# Reading the interface between a minibinder and a PaREP1 family protein

The target is a PaREP1 family protein from Thermoprotei.

Target sequence: MIEIKRLNTAEIARSRLQEALRELDVAEVFLKEGLIRNAAGKAFQAWKSAMSYLALNNLELLRGKYTGYKRVGRYSIPLHEWIAVVMPTNRMTEVSTLIANKVPEVVELTTLALQLHEYQYNGPDPEGIRSKVPNDETAERLVNTLIARVRSILGSLDTQR

Starting binder sequence: GKFTKAERKAIQDAIIAFDKYIKELLEEGDGDYTDEDLEKLKEAFLDVVDALNNATGKTENLIIILQDSTRTYESPVKFIKSARGE

Predicted complex (target, then binder):
């Protein structure tokens, strides 16, 4: 018999928020050190952690799409909870569309973050096949843009408490 | 910048390899990795960071930030371990 495991989503959401803020700080240090691909990766991770936080606070919006279970060892976790906590890279775009009415810019920032994730892995893309970000100078401007927007969104949500 | 081209490539490659491995464990697997697997990966990453620091003499703050970059996965790891009954 498969056991259902329910998660402390409020505690996890608080942790994901703090992780997001910390990743933004790391991204800024990588920029100052000239490690542009690593900064792009950290800015992406910050948004991924922030999306986990946002999804956990809007968990009902995921339930209609993600109705099954994720098997983890001998336990099963409701799939929508697993997706919200882990925020798998291949689900980020879809999740962003599910919460778009609650979180301004979430679709746009997810697209930018995934573009920077590609830049982290593949570097400059002068032919426009992958990230479509041709060089480090452009990537740096996009990383700064993403950092600023994520800080603004998370700061705005913090003041609503 | 503060790093040579070779040093930047080594740092970038180490972080990318670590991120890829952790992503595969957390997002694509069945959550059957062990605590030993995660500790070995963290130690291997930190060993690369330490070697680069010893060879380059770069600042303590950069080493701390690189070590902190492994913490991004602490919540998902703890969460999956809890779900496994650990």

Every structure and outcome described here is computed, and none has been measured in an assay.

## Helices 1 and 3 against the target

Trial 1 makes the binder replacements E27->K in helix 1 and L62->F and Y73->F in helix 3. Predicted affinity is lower than for the starting design. Binder E27 forms a salt bridge with target K48, rests against target P88 and hydrogen-bonds to the backbone of target T89. Lysine keeps none of this, plausibly because it brings a positive charge toward another. Binder F73 lacks tyrosine's hydroxyl and loses the hydrogen bond to target Q45, while binder F62 gains contact with target L35. The loss cannot be assigned to one replacement.

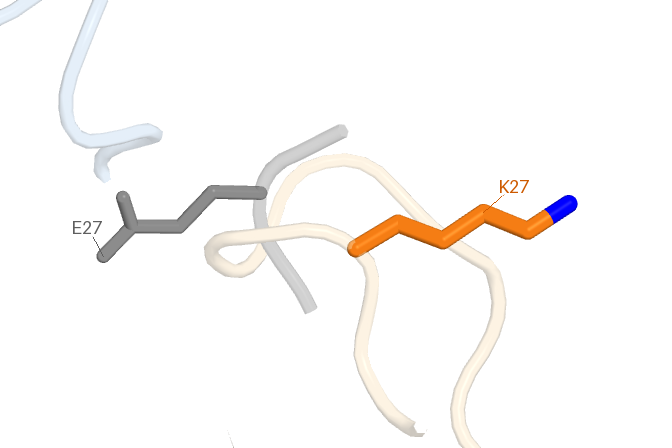
Binder E27->K, with the old binder laid onto the new pose, the old side chain gray and the new one orange; target residues, blue in close-ups, are too distant to appear here. In every panel, a dashed line is a polar contact in that particular model; the text goes by what most predictions agree on, which may be fewer bonds.

Trial 2 tries I11->L and I16->E in helix 1 with S82->R in helix 3, and the result is a large predicted loss. In the starting design, binder I11 touches target L35, binder I16 lies against target Q120 and Y121, and the backbone of binder S82 hydrogen-bonds to target K5. The variant cannot be placed reliably on the target, so its contacts are unknown. A charge at a packing position such as 16 may be costly, but that is conjecture.

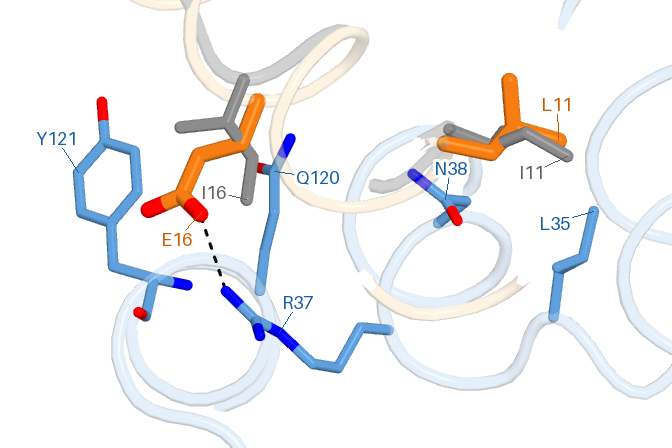
Binder I16->E and I11->L, with target L35, R37, N38, Q120 and Y121.

Trial 3 makes I16->L alone, and the modelled interaction gets stronger. Leucine meets the same target residues, Q120 and Y121, and binder K23 gains a contact with target T89. Leucine branches farther from the backbone than isoleucine and generally suits helices better, so it may sit more comfortably here. This design becomes the running best, and L16 is carried forward.

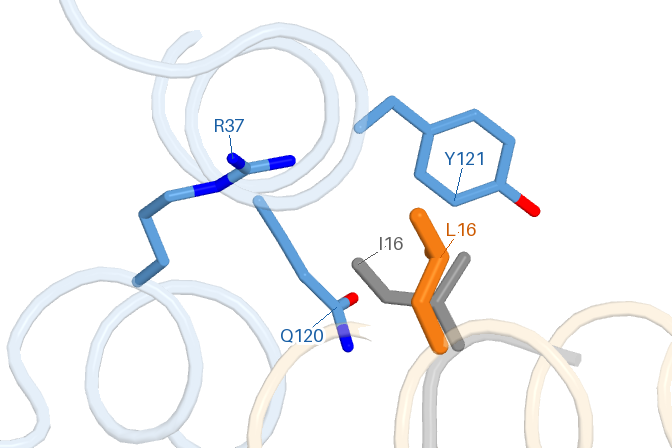
Binder I16->L, with target R37, Q120 and Y121.

Trial 4 combines I11->L and K23->V in helix 1 with F79->Y in helix 3. The set is computed to be strongly unfavorable. Binder position 11 still touches target L35, but the short valine loses lysine's contact with target T89. Binder Y79 stays against target L7, I77 and V85 while exchanging W82 for I12. Either the lost reach at 23 or a hydroxyl in a hydrophobic patch could contribute.

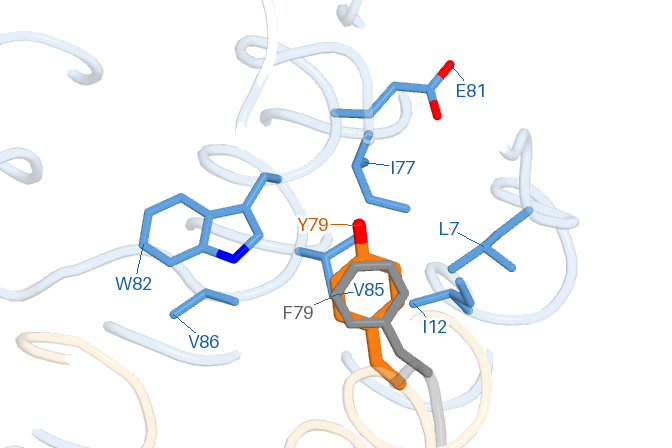
Binder F79->Y among target L7, I12, I77, E81, W82, V85 and V86.

In trial 5, G85->A in the binder's C-terminal loop is predicted to be harmful. The glycine only grazes target Y75, alanine finds no lasting partner, and nearby binder A83 loses contact with target I77. Glycine allows backbone shapes that other residues resist, which may help the tail settle.

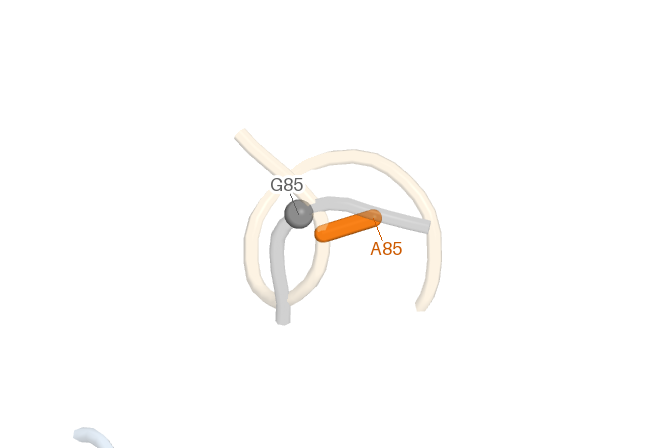
Binder G85->A, with no target residue near enough to draw.

## Helix 1, from target K48 to target F30

Trial 6 tests E27->T by itself, and predicted affinity is much lower. Threonine still touches target K48, but the salt bridge is gone, as are the packing against target P88 and the hydrogen bonds to target T89. Binder K23 also leaves that threonine. This single replacement shows that position 27 matters in the model, probably through both the charge and the reach of glutamate.

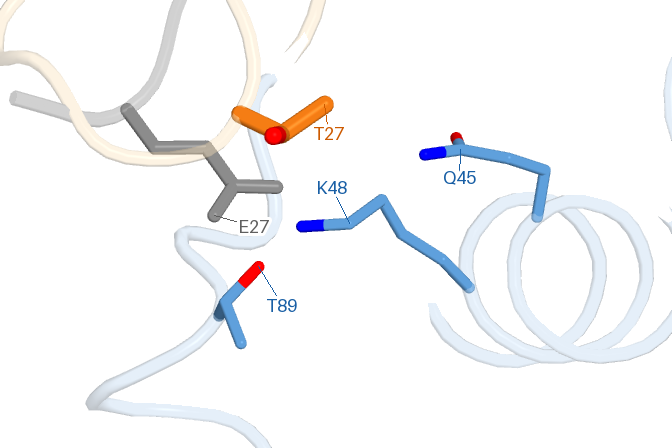
Binder E27->T, with the old binder laid onto the new pose and target Q45, K48 and T89 drawn.

Trial 7 brings together the loop replacements F3->E and D30->E and, in helix 1, L16->F. The modelled interaction gets weaker. Binder F3 lies against target E33 and L35, whereas glutamate holds neither, perhaps because an acid suits neither an acidic nor a greasy neighbor. Binder R8 and I11 also lose target L35. Binder F16 keeps target Q120 and Y121, and position 30 remains peripheral. A new salt bridge from binder D19 to target K42 does not rescue the set.

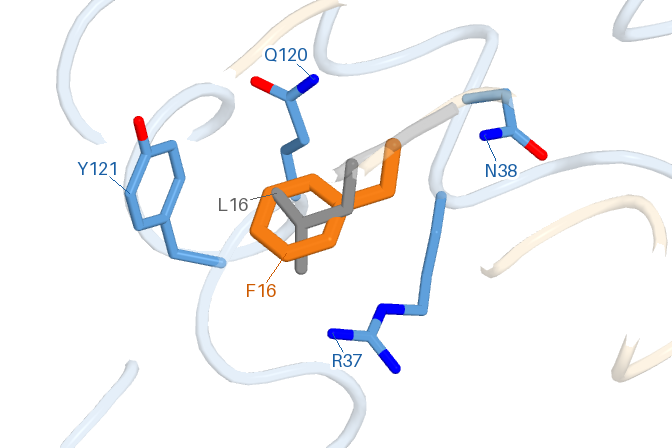
Binder L16->F, with target R37, N38, Q120 and Y121.

Trial 8 introduces I15->F and L26->F in helix 1 and L66->F in helix 3, giving a predicted loss. Binder F15 keeps target F30 and N38 and adds K42, while binder F26, like the leucine, only skims target W82 and V86. Binder position 66 loses target F30, and binder K23, A83 and R84 lose contacts too. The bulkier rings may disturb how the helices sit together.

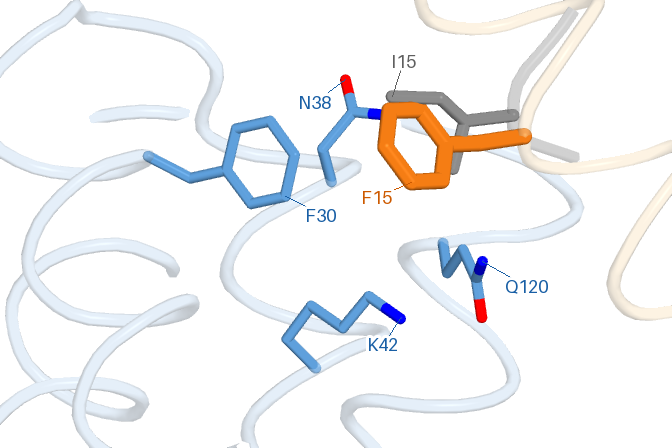
Binder I15->F, with target F30, N38, K42 and Q120.

## The surfaces around target T89 and R22

Trial 9 makes K23->E in helix 1, A44->L in helix 2 and R71->Y in helix 3. Predicted affinity is much higher. Where binder K23 simply touches target T89, glutamate hydrogen-bonds to target T89, H117 and Y121, all of which can donate to a carboxylate. Binder R71 has no stable partner, but tyrosine lies against target E19 and R22 and hydrogen-bonds to the latter. Removing a positive charge near that arginine may also help. Binder position 44 has no lasting target contact in either form.

The binder also shifts. Its G31 forms a backbone hydrogen bond with target G73, its D32 forms a salt bridge with target R71, and its N61 meets target V29. Some packing is lost, including that of binder I15 against target N38. Positions 23 and 71 look the likeliest contributors, though neither is isolated. All three replacements pass into the new running best.

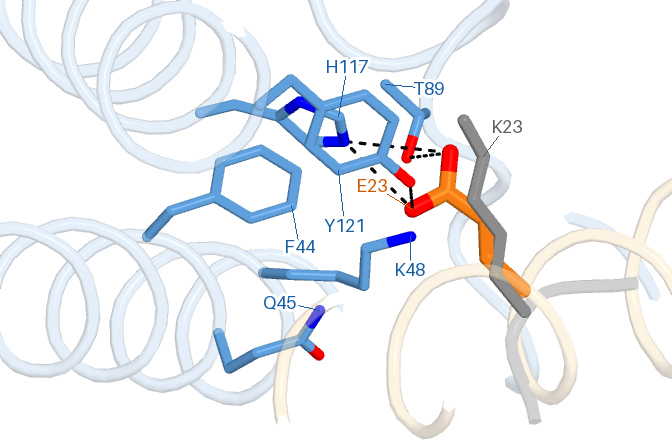
Binder K23->E, with target F44, Q45, K48, T89, H117 and Y121.

Trial 10 shortens a side chain with E27->D, which is computed to be strongly unfavorable. Aspartate keeps the salt bridge to target K48 and the contacts with target P88 and T89, even adding a hydrogen bond to T89, so local contacts do not explain the result. Farther away, binder Y71 loses its hydrogen bond to target R22. One possibility is that the shorter acid reaches its partners at the expense of fit elsewhere.

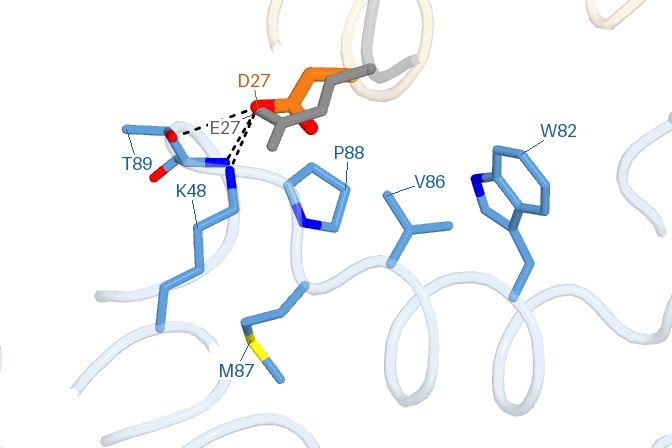
Binder E27->D, with target K48, W82, V86, M87, P88 and T89.

With R8->F and E27->K in helix 1 and N61->D in helix 3, trial 11 yields a large predicted loss. Lysine again gives up every contact of binder E27. Binder N61 touches target V29 and hydrogen-bonds to target E33; aspartate instead pairs with target K32 but puts a negative charge beside that glutamate. Binder F8 keeps target L35 and adds G34, while the pose moves and binder F3 loses its partners. A new salt bridge has to be weighed against everything that changes around it.

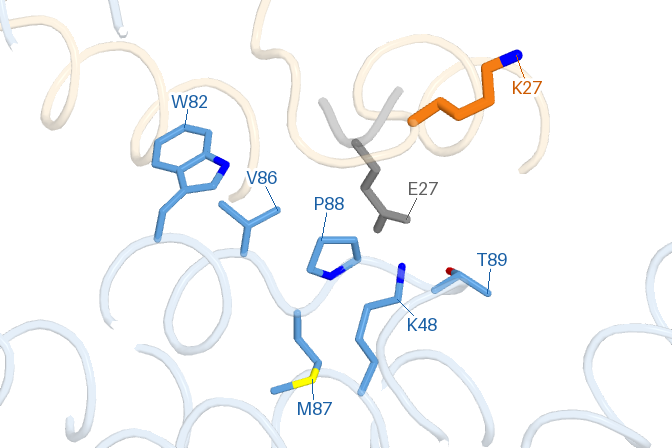
Binder E27->K, with target K48, W82, V86, M87, P88 and T89.

## Packing near target Y121 and V29

Trial 12 applies I15->M and L16->I in helix 1 and Y71->N in helix 3. The modelled interaction gets much weaker. The small asparagine retains none of tyrosine's contacts with target E19 and R22. Binder M15 leaves target F30 for N38 and K42, and binder N61 loses target V29 and E33. Binder I16 still meets target Q120 and Y121, although it undoes the replacement favored in trial 3. Any of the three could contribute.

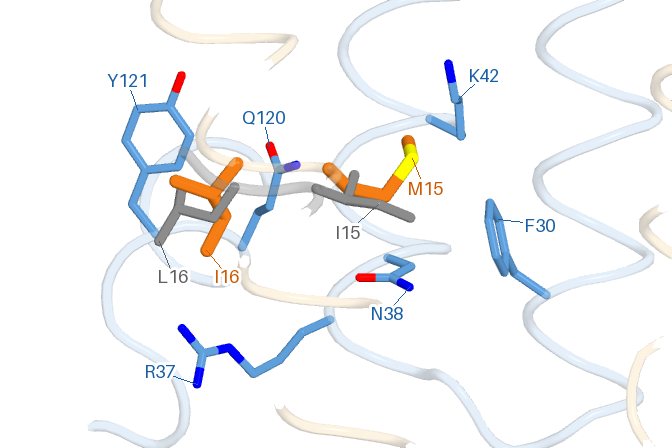
Binder L16->I and I15->M, with target F30, R37, N38, K42, Q120 and Y121.

In trial 13, the single helix 1 replacement K20->L is predicted to be very harmful. Both side chains touch target Y121, but the binder settles differently: its L16 loses that tyrosine, its D19 loses the hydrogen bond to target Q120, and its R8 trades target L35 for the backbone of G34. Lysine's slender, flexible chain may fit beside the ring in a way that branched leucine cannot.

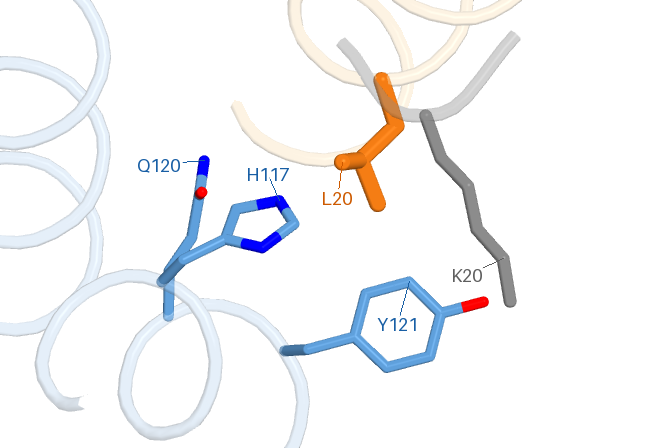
Binder K20->L, with target H117, Q120 and Y121.

Trial 14 joins L16->Q in helix 1 to L62->V and I65->L in helix 3, and predicted affinity is far lower. Glutamine keeps target Q120 and Y121 and adds a hydrogen bond to the Q120 backbone. Binder V62 gains contact with target E33, whereas binder L65 keeps target V29 but loses F30. The pose changes, and binder G31 and D32 lose their bonds to the target. The added contacts apparently do not repay what is lost.

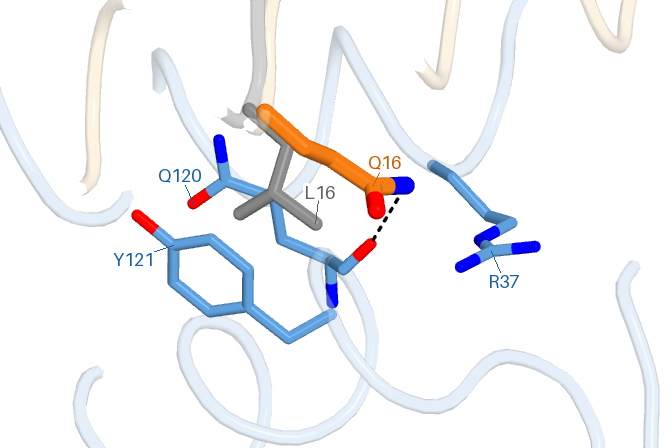
Binder L16->Q, with target R37, Q120 and Y121.

## The rim near target G73 and V86

Trial 15 removes a hydroxyl with Y33->F, in the loop after helix 1. The outcome is a large predicted loss. The tyrosine only brushes target V72 and G73, and phenylalanine makes no lasting contact. Yet the binder moves, breaking the bonds from its G31 to target G73 and from its D32 to target R71, although its D30 now pairs with target K70. The hydroxyl may help to shape this loop.

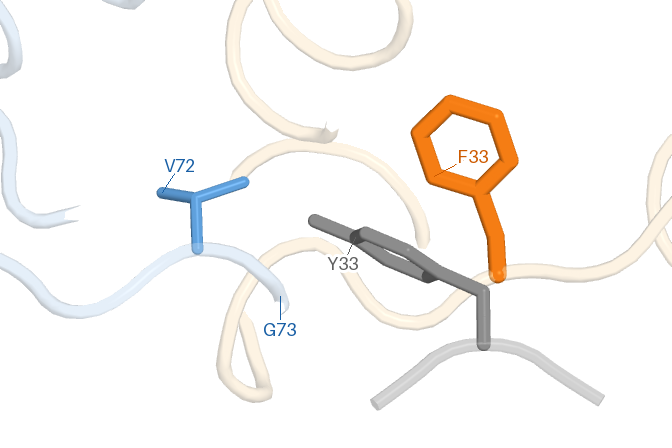
Binder Y33->F, with target V72 and G73.

Trial 16 enlarges a helix 1 residue with L26->W, which is computed to be strongly unfavorable. Leucine makes only glancing contact with target W82 and V86, and tryptophan merely grazes V86. In the altered pose, binder E23 loses its hydrogen bond to target T89, binder G29 loses its bond to target K70, and binder F3 leaves target L35. The large ring probably displaces the binder without finding a pocket.

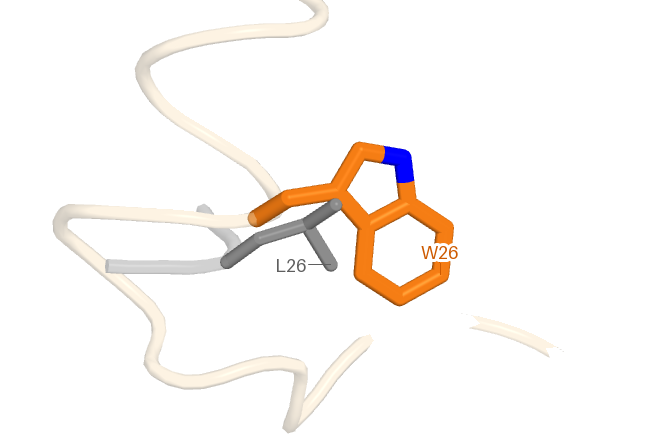
Binder L26->W, with no target residue near enough to draw.

## The interface as a whole

The best design overall comes from trial 9. It carries I16->L, K23->E, A44->L and R71->Y, and its predicted affinity is much higher than that of the starting binder.

Final binder sequence: GKFTKAERKAIQDAILAFDKYIEELLEEGDGDYTDEDLEKLKELFLDVVDALNNATGKTENLIIILQDSTYTYESPVKFIKSARGE

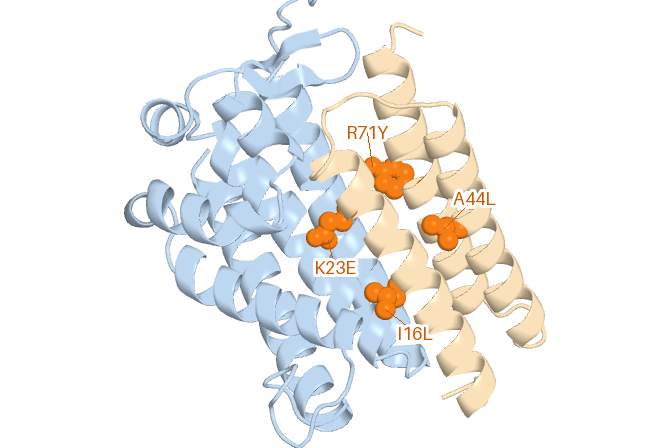
The whole final complex, with the target pale blue, the binder pale orange and the side chains that differ from the start as orange spheres.

The predictions favor a helix 1 that is hydrophobic in one stretch and acidic in the next. Binder I11 and I15 cover target L35 and F30, helped at L35 by binder F3 and R8, and binder L16, D19 and K20 engage target Q120 and Y121. Binder E23 hydrogen-bonds to target T89, H117 and Y121, and binder E27 pairs with target K48. Single replacements give the firmest guidance: leucine over isoleucine at 16, lysine over leucine at 20, and glutamate over threonine or aspartate at 27.

On helix 3, the favored design has tyrosine at 71 against target E19 and R22, a neutral amide at 61 beside target E33, and hydrophobic side chains at 64 and 65 around target V29 and F30. These features, like binder E23, are not tested individually. The loop after helix 1 adds backbone hydrogen bonds and a salt bridge along target K70 to G73.

The predictions argue against losing the charge or length of binder E27, placing large rings at 26, and replacing Y33 with phenylalanine or G85 with alanine, even though those two residues scarcely meet the target. They favor side chains that let both helices and the loop hold their contacts at the same time.